The target is a type II toxin-antitoxin system RelE/ParE family toxin from Alphaproteobacteria.

Target sequence: MTVRFTRRAIDDIARIFTYLDERSPAGAFSVKRALKRTIETIETFPMGGRVSGWKELRERPVSPYPYVVYWAVEGEDVLIIHIRHAARRPPE

Starting antibody Fv: VH: QVQLQESGPGLVKPSQTLSLSCTVSGGSITSSDYYWSWIRQYPGKGLEWIGYIYYGGTTHYNPSLKSRITISQHTSENQFSLKLNSVTVADTAVYYCARMVEETPANSYFDIWGQGTMVTVSS VL: QSVLTQPPSASGSPGQSVTISCTGTSSDVGSSKYVSWYQHHPGKAPKLIISEVSKRPSGVPDRFSGSKSGNTASLTVSGLQAEDEAEYYCSSAVRIFLWVFGGGTKLTVL

Folding the sequences together gives this model.
Amino acid sequence: MTVRFTRRAIDDIARIFTYLDERSPAGAFSVKRALKRTIETIETFPMGGRVSGWKELRERPVSPYPYVVYWAVEGEDVLIIHIRHAARRPPE
Amino acid sequence: QVQLQESGPGLVKPSQTLSLSCTVSGGSITSSDYYWSWIRQYPGKGLEWIGYIYYGGTTHYNPSLKSRITISQHTSENQFSLKLNSVTVADTAVYYCARMVEETPANSYFDIWGQGTMVTVSS
Amino acid sequence: QSVLTQPPSASGSPGQSVTISCTGTSSDVGSSKYVSWYQHHPGKAPKLIISEVSKRPSGVPDRFSGSKSGNTASLTVSGLQAEDEAEYYCSSAVRIFLWVFGGGTKLTVL
């Protein structure tokens, strides 16, 4: 089982943690640990989580934080595609 | 406001390579928020997604055309391009470039399109 | 083969409402959970009129609305006007890294 990231997912991570680190380094650390645990769960149980559109596309929250990880299962590989805030629009 | 404009030759001979460019104005091709796509419309038929490029060079192509397609970005000119090898009459179509927004992997749409350019493949 | 099926044509008189359907017809396409709609006047750029099943982009008149039930998405044009005469296409992501379009519906305003 190999976990890979799209370029979009890498950029999502960078944007999230740049934003959080500027506002609360301790909060950013807590979210980073939760994200790591979430990805480890995905690696262990790749057909877990909720179906997101079609059966091989999955999503799982980064509990207890308002972020969601989206991934696809392709054979024995896991591809992380998106990581985004559950409220996907910023204020105007 | 963002605008897209296709350019390239309107006539290509069978077995040659079709080359098109899309110029983006009013926005940047290097934005991490968008994917840059090619879509075509065959005469009397619907639309077919050809492929896209994401900033940094990542591409994905329609499996039906994958072996013949190259999509590239040209950041200094704010352009992206399509090459389709070994064309036949079946590749005669109006070719559009379009900007794609991906809200989630299952929720995406093409929010800005070019006007299209007709390409005829004929001897 | 993954397909989104639309009626080839639709028509209505000015002021009436017309609904155009878009149905997934295979297991590869049955996951058309999110659908977008495009209006295309020949010779012009296609225009996004509905995203995310029912969301109207800024500048699209509110007489355009979208909905979905099961594997069928619907575009409704109410208060039909002459300028609404166009081709309409639905689209969906049908698996990772693959997008399809419906065959298109030619809307005629009588």

All structures and changes in binding described here come from computer predictions, with no laboratory measurement behind them.

## Trial 1: H:Y35->H

What happens when H:Y35 in CDR-H1 becomes histidine? (H: and L: mark the binder's heavy and light chains, each numbered sequentially; target residues have no prefix.)

The variant is predicted to bind far worse than the start, which remains the working design. The tyrosine only grazes target R8, and the histidine variant cannot be placed on the target with confidence. So light a contact does not explain so large a loss.

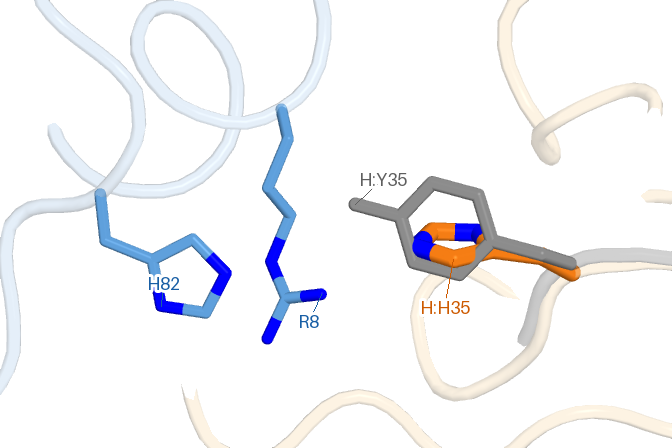
H:Y35->H is overlaid on the earlier pose near R8 and H82, with the old side chain gray, the new one orange and target residues blue. In every panel, a dashed line is a polar contact in that particular model; some don't hold up in repeat predictions, and the text doesn't count them.

## Trial 2: H:P105->L

How does leucine fare in place of H:P105 in CDR-H3?

It scores far below the working design and is dropped. The proline nestles against L57, Y70, I81 and H82, whereas the variant has no reliable bound arrangement. Leucine is also hydrophobic, so this largely nonpolar patch may need proline's compact shape or the bend it imposes on the loop.

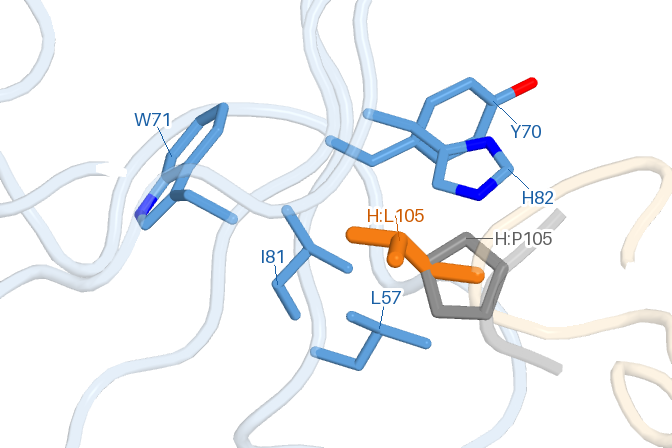
H:P105->L is overlaid on the earlier pose beside target L57, Y70, W71, I81 and H82.

## Trial 3: H:T104->G

What does glycine do at neighboring H:T104?

The mutation is predicted to destabilize the complex severely and is not kept. Threonine rests against Y70; with glycine, the binder's placement becomes uncertain. Removing the side chain probably costs that packing and may loosen the loop beside H:P105.

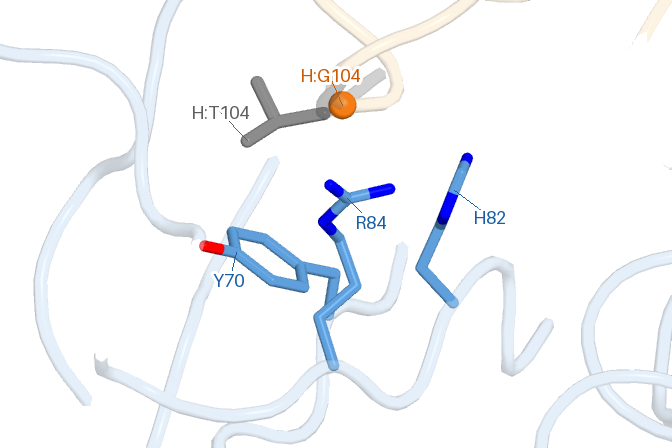
H:T104->G is shown with target Y70, H82 and R84.

## Trial 4: H:S32->G

And what does glycine do at H:S32 in CDR-H1?

This variant is predicted to bind better and becomes the working design. Serine hydrogen-bonds to R15, while glycine only brushes R8 and R15. These contacts do not account for the gain, though glycine's wider range of backbone angles may let the loop settle more comfortably.

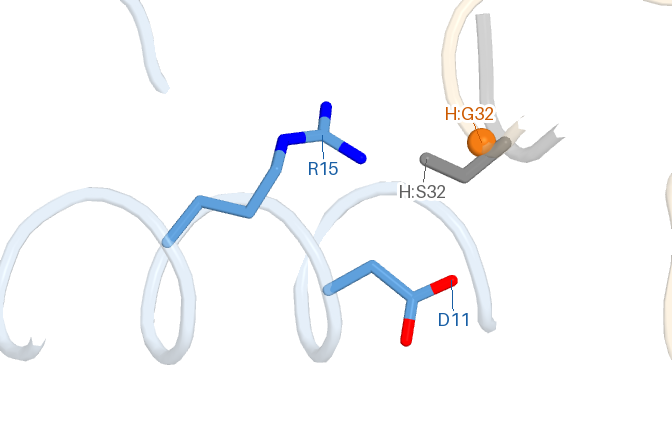
H:S32->G appears beside target D11 and R15.

## Trial 5: H:E103->Y

What follows from exchanging H:E103 in CDR-H3 for tyrosine?

The variant outperforms the working design in silico, and the mutation is carried forward. Glutamate forms a salt bridge with R84 and also hydrogen-bonds to it through its own backbone. Tyrosine lies against R84, R89 and P90 and hydrogen-bonds to both arginines, while its backbone bonds to H82.

Elsewhere, H:D33 gains packing with P91 and H:V101 with P90, although L:K55 comes near the similarly charged R89. A broad ring with a polar tip seems to engage this arginine- and proline-rich stretch well enough to outweigh the lost salt bridge.

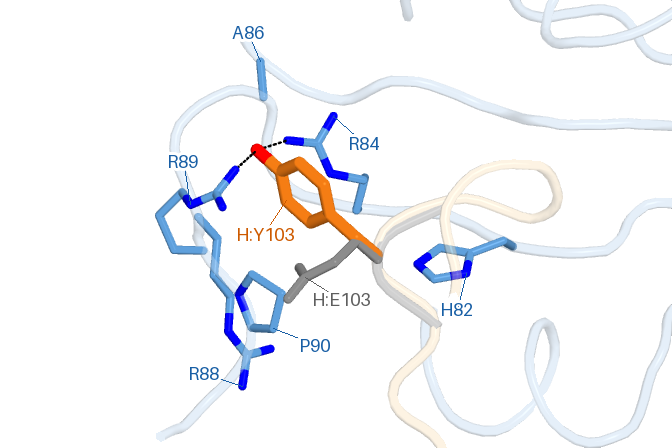
H:E103->Y is shown among target H82, R84, A86, R88, R89 and P90.

## Trial 6: H:T58->E

How does the complex respond to glutamate at H:T58 in CDR-H2?

The mutation is predicted to stabilize it and joins the working design. Threonine scarcely reaches R7, but glutamate packs against T6 and R7 and hydrogen-bonds to the R7 backbone. H:Y35 also settles against R8. The likely benefit is a longer side chain that can accept a hydrogen bond at the start of the target helix; no salt bridge appears at this position.

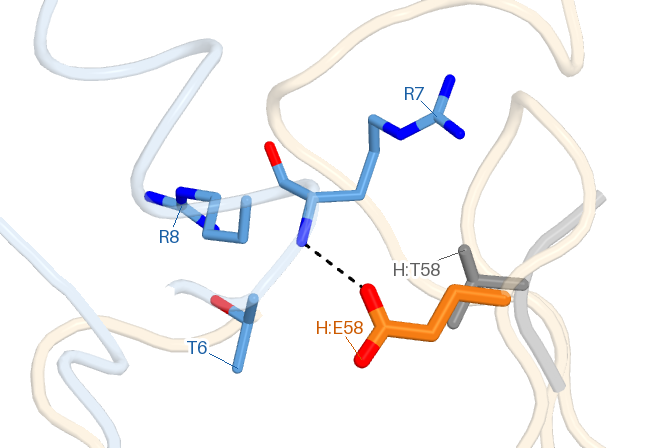
H:T58->E is drawn with target T6, R7 and R8.

## Trial 7: H:E58->S

What if the new H:E58 becomes serine?

Serine scores below the working design, so glutamate stays. The packing on T6 and R7 and the bond to the R7 backbone give way to a faint touch on R7, although H:T104 gains contact with R84. Like threonine, serine is polar but appears too short for this site.

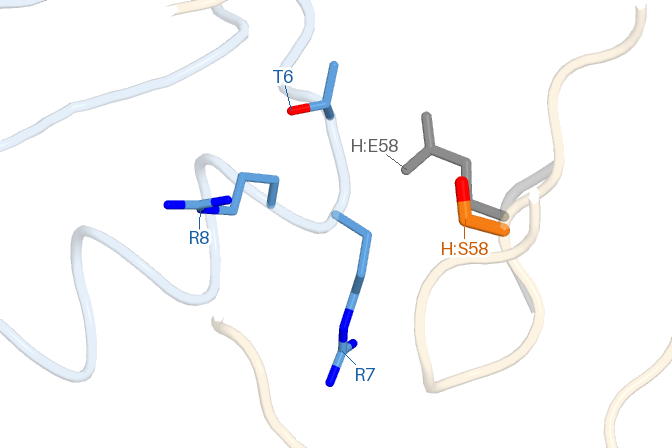
H:E58->S is drawn with target T6, R7 and R8.

## Trial 8: H:Y35->R

How does arginine compare with tyrosine at H:Y35?

It underperforms in silico by a wide margin and is discarded. Arginine still packs against R8, but it sets one positive charge beside another. H:E102 loses its hydrogen bond and packing with H82 and forms a salt bridge with R8, while H:D33 pairs with R88. Repulsion may contribute, but histidine's poor result suggests a more specific need for tyrosine's large, neutral ring.

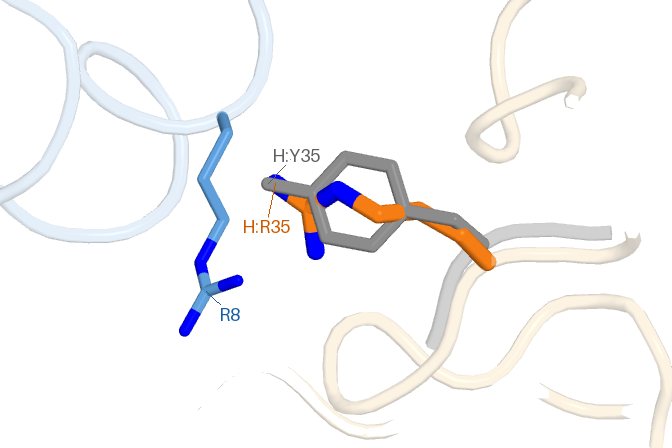
H:Y35->R appears next to target R8.

## Trial 9: H:Y109->V

What is the effect of valine at H:Y109 in CDR-H3?

The variant is predicted to bind worse, and tyrosine is retained. The ring only skims P90, and valine makes no consistent target contact. R89 also loses its hydrogen bond with H:Y103 and its salt bridge with L:E52, so H:Y109 may help hold other binder residues in position.

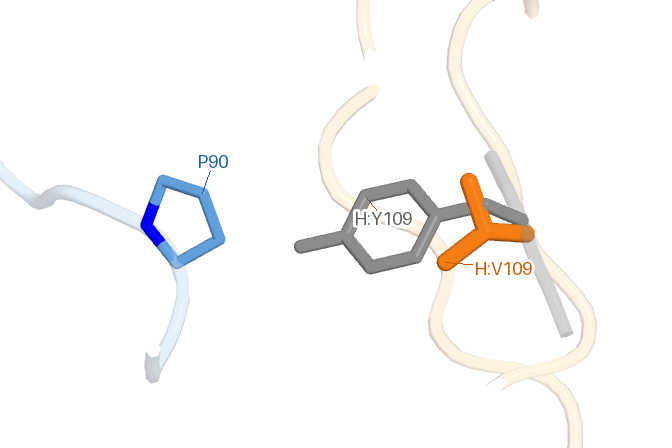
H:Y109->V is shown with target P90.

## Trial 10: H:P105->Q

What does polar glutamine do in place of H:P105?

It is predicted to destabilize the complex greatly, so proline stays. Glutamine keeps the packing on L57 and I81 but gives up Y70 and H82. Farther away, H:D33 and H:Y34 lose contact with P91, and H:Y55 stops packing against D11. Together with the leucine result, this points to proline's shape and rigidity as the important features.

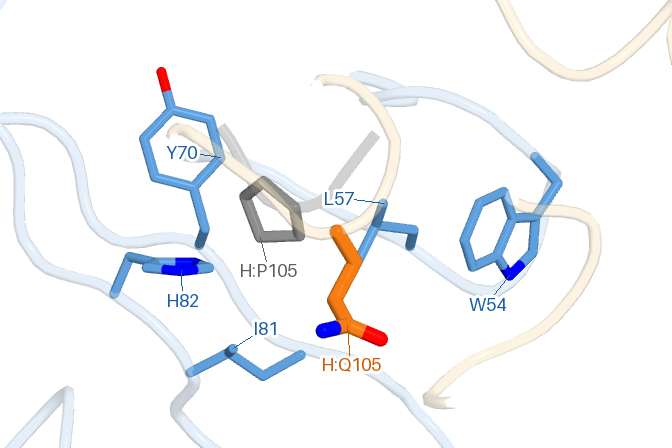
H:P105->Q is shown among target W54, L57, Y70, I81 and H82.

## Trial 11: H:Y54->L

How does the design fare with leucine at H:Y54 in CDR-H2?

It scores far below the working design, which is left as it is. Tyrosine lies along R7 and R8 and hydrogen-bonds to D11; leucine, with neither ring nor hydroxyl, keeps only the R8 packing. R15 also loses the H:G32 backbone hydrogen bond and the H:D33 salt bridge that it has in the working design. The tyrosine seems to anchor both CDR-H1 and CDR-H2 on this helix.

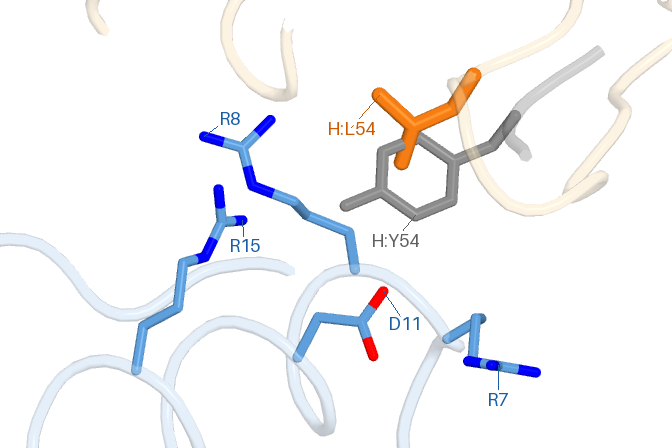
H:Y54->L is drawn with target R7, R8, D11 and R15.

## Trial 12: H:Y54->K

What about lysine at the same position?

This variant is also predicted to bind far worse and is set aside. Lysine could in principle pair with D11, but it replaces tyrosine's contacts with just a glancing touch on R8. The bond from H:Y55 to D11 disappears, as do the links from H:G32 and H:D33 to R15. Both replacements suggest that this site favors a flat ring carrying a hydroxyl.

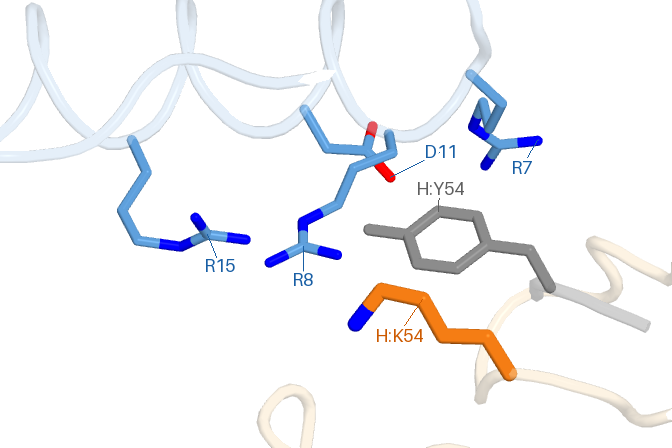
H:Y54->K is drawn with target R7, R8, D11 and R15.

## Trial 13: H:Y34->W

What comes of enlarging H:Y34 in CDR-H1 to tryptophan?

The variant scores about level with the working design and is not adopted. Either ring rests on P91, as aromatic side chains often do on proline. H:Y103 loses its backbone bond to H82, while L:K33 no longer sits close to the positive R50, and these effects may offset each other.

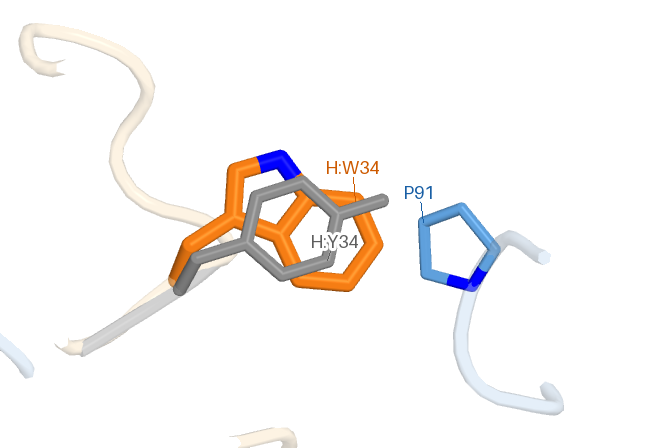
H:Y34->W appears beside target P91.

## Trial 14: H:T104->Q

How does glutamine perform at H:T104?

It underperforms the working design in silico, so threonine remains. Glutamine preserves the Y70 packing and adds a hydrogen bond to R84, and new salt bridges join H:D33 to R88 and H:E102 to R8. The added contacts leave the decline unexplained. Given the glycine result, threonine's short, branched side chain may best support the loop's shape.

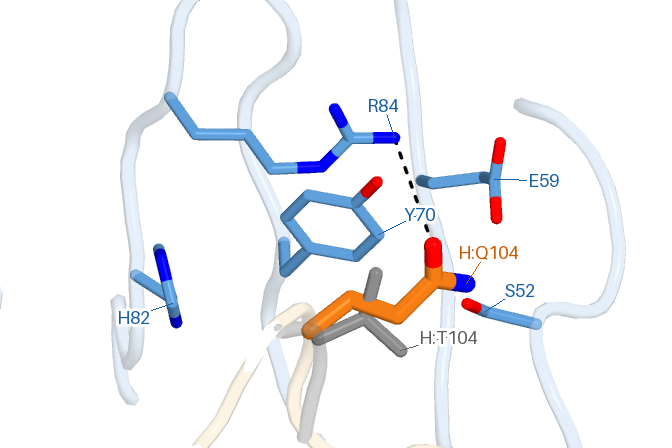
H:T104->Q is shown among target S52, E59, Y70, H82 and R84.

## Trial 15: L:S32->M

What happens when L:S32 in CDR-L1 becomes methionine?

Predicted binding is about the same, and the working design keeps serine. Serine just reaches G53, while methionine finds no lasting partner on the target. H:G32 loses its backbone bond to R15, perhaps balanced by relief of the charge repulsion between L:K33 and R50.

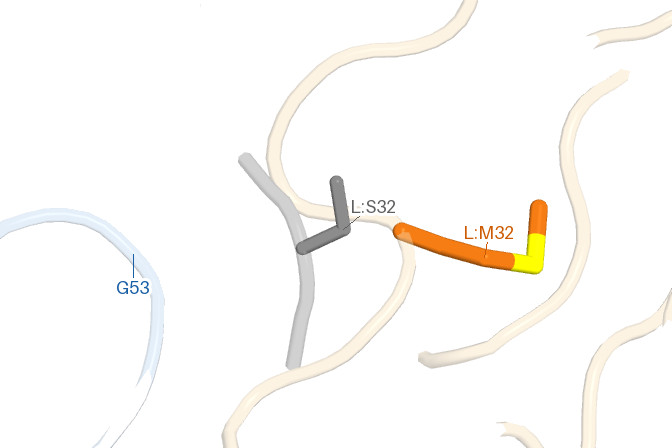
L:S32->M appears near target G53.

## Trial 16: L:V94->M

And how does methionine fare at L:V94 in CDR-L3?

It performs on a par with the working design in silico and is not carried forward. Valine and methionine both make only marginal contact with W54, so the extra length apparently adds no useful packing.

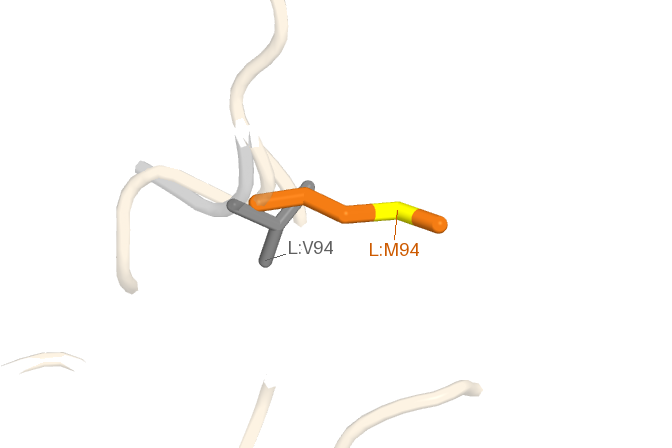
L:V94->M is shown with no target residue near enough to be drawn.

## Trial 17: L:S31->T

What does threonine's extra methyl group do at L:S31 in CDR-L1?

The complex is predicted to be about as stable as before, and serine stays. Serine hydrogen-bonds to the G53 backbone, whereas threonine holds no persistent contact. That bond may matter little, or a new salt bridge between H:D33 and R88 may compensate for it.

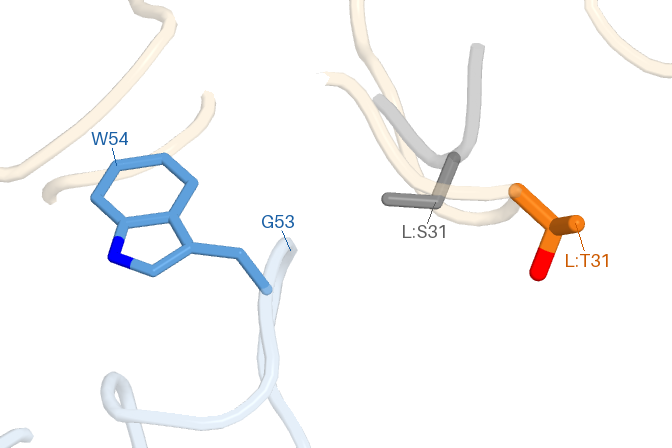
L:S31->T is shown with target G53 and W54.

## Trial 18: H:E58->P

How does proline compare with glutamate at H:E58?

It scores far below the working design and is rejected. Proline still leans on R7 but loses T6 and the bond to the R7 backbone. H:Y55 also loses its bond and packing with D11, and H:G32 its bond to R15. Like serine and threonine, proline lacks glutamate's reach, and its constrained backbone may additionally distort CDR-H2.

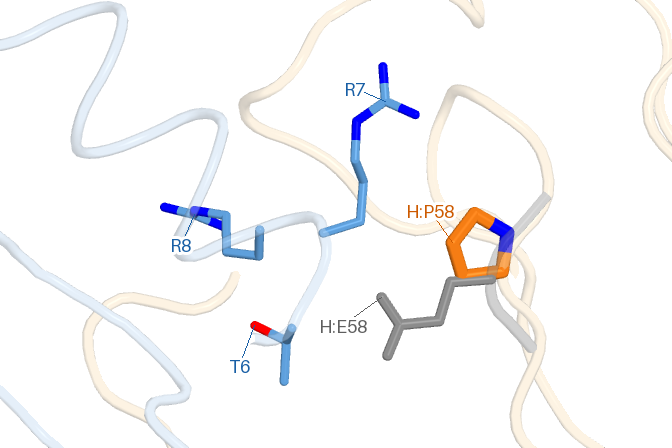
H:E58->P is drawn with target T6, R7 and R8.

## What this target wants from a binder

The best design carries H:S32->G/H:T58->E/H:E103->Y and is predicted to bind far better than the start.

Final sequence: VH: QVQLQESGPGLVKPSQTLSLSCTVSGGSITSGDYYWSWIRQYPGKGLEWIGYIYYGGETHYNPSLKSRITISQHTSENQFSLKLNSVTVADTAVYYCARMVEYTPANSYFDIWGQGTMVTVSS VL: QSVLTQPPSASGSPGQSVTISCTGTSSDVGSSKYVSWYQHHPGKAPKLIISEVSKRPSGVPDRFSGSKSGNTASLTVSGLQAEDEAEYYCSSAVRIFLWVFGGGTKLTVL

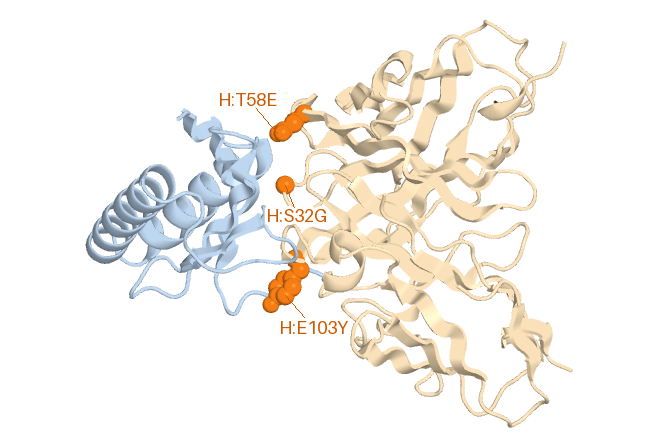
The whole final complex shows the target in pale blue and the binder in pale orange, with side chains that differ from the start as orange spheres.

The predictions favor a heavy chain that engages both the target's R7 to R15 helix and the surface around Y70, H82 and R84. At the helix, they favor tyrosines at H:Y35 and H:Y54 to lie against the arginines, with H:Y54 and the untested H:Y55 bonding to D11. They also prefer glycine at H:G32 and a long hydrogen-bond acceptor, H:E58, that reaches the R7 backbone.

In CDR-H3, they favor compact H:T104 and rigid H:P105 over the patch formed by L57, Y70, I81 and H82. A polar aromatic, H:Y103, spans R84, R89 and P90, with apparent support from H:Y109. The light chain contributes nonpolar contacts through L:A93, L:I96 and L:F97, whose importance is untested. The mutations tried at L:S31, L:S32, L:V94 and H:Y34 make little predicted difference.

The predictions argue against replacing the helix-facing H:Y35 and H:Y54 with smaller or positively charged residues, shortening H:E58 or making it proline, and altering the shape of H:T104 or H:P105. Although this target surface is rich in arginine, extra salt bridges alone do not bring better predicted binding; well-placed rings and a preserved loop shape appear to matter more.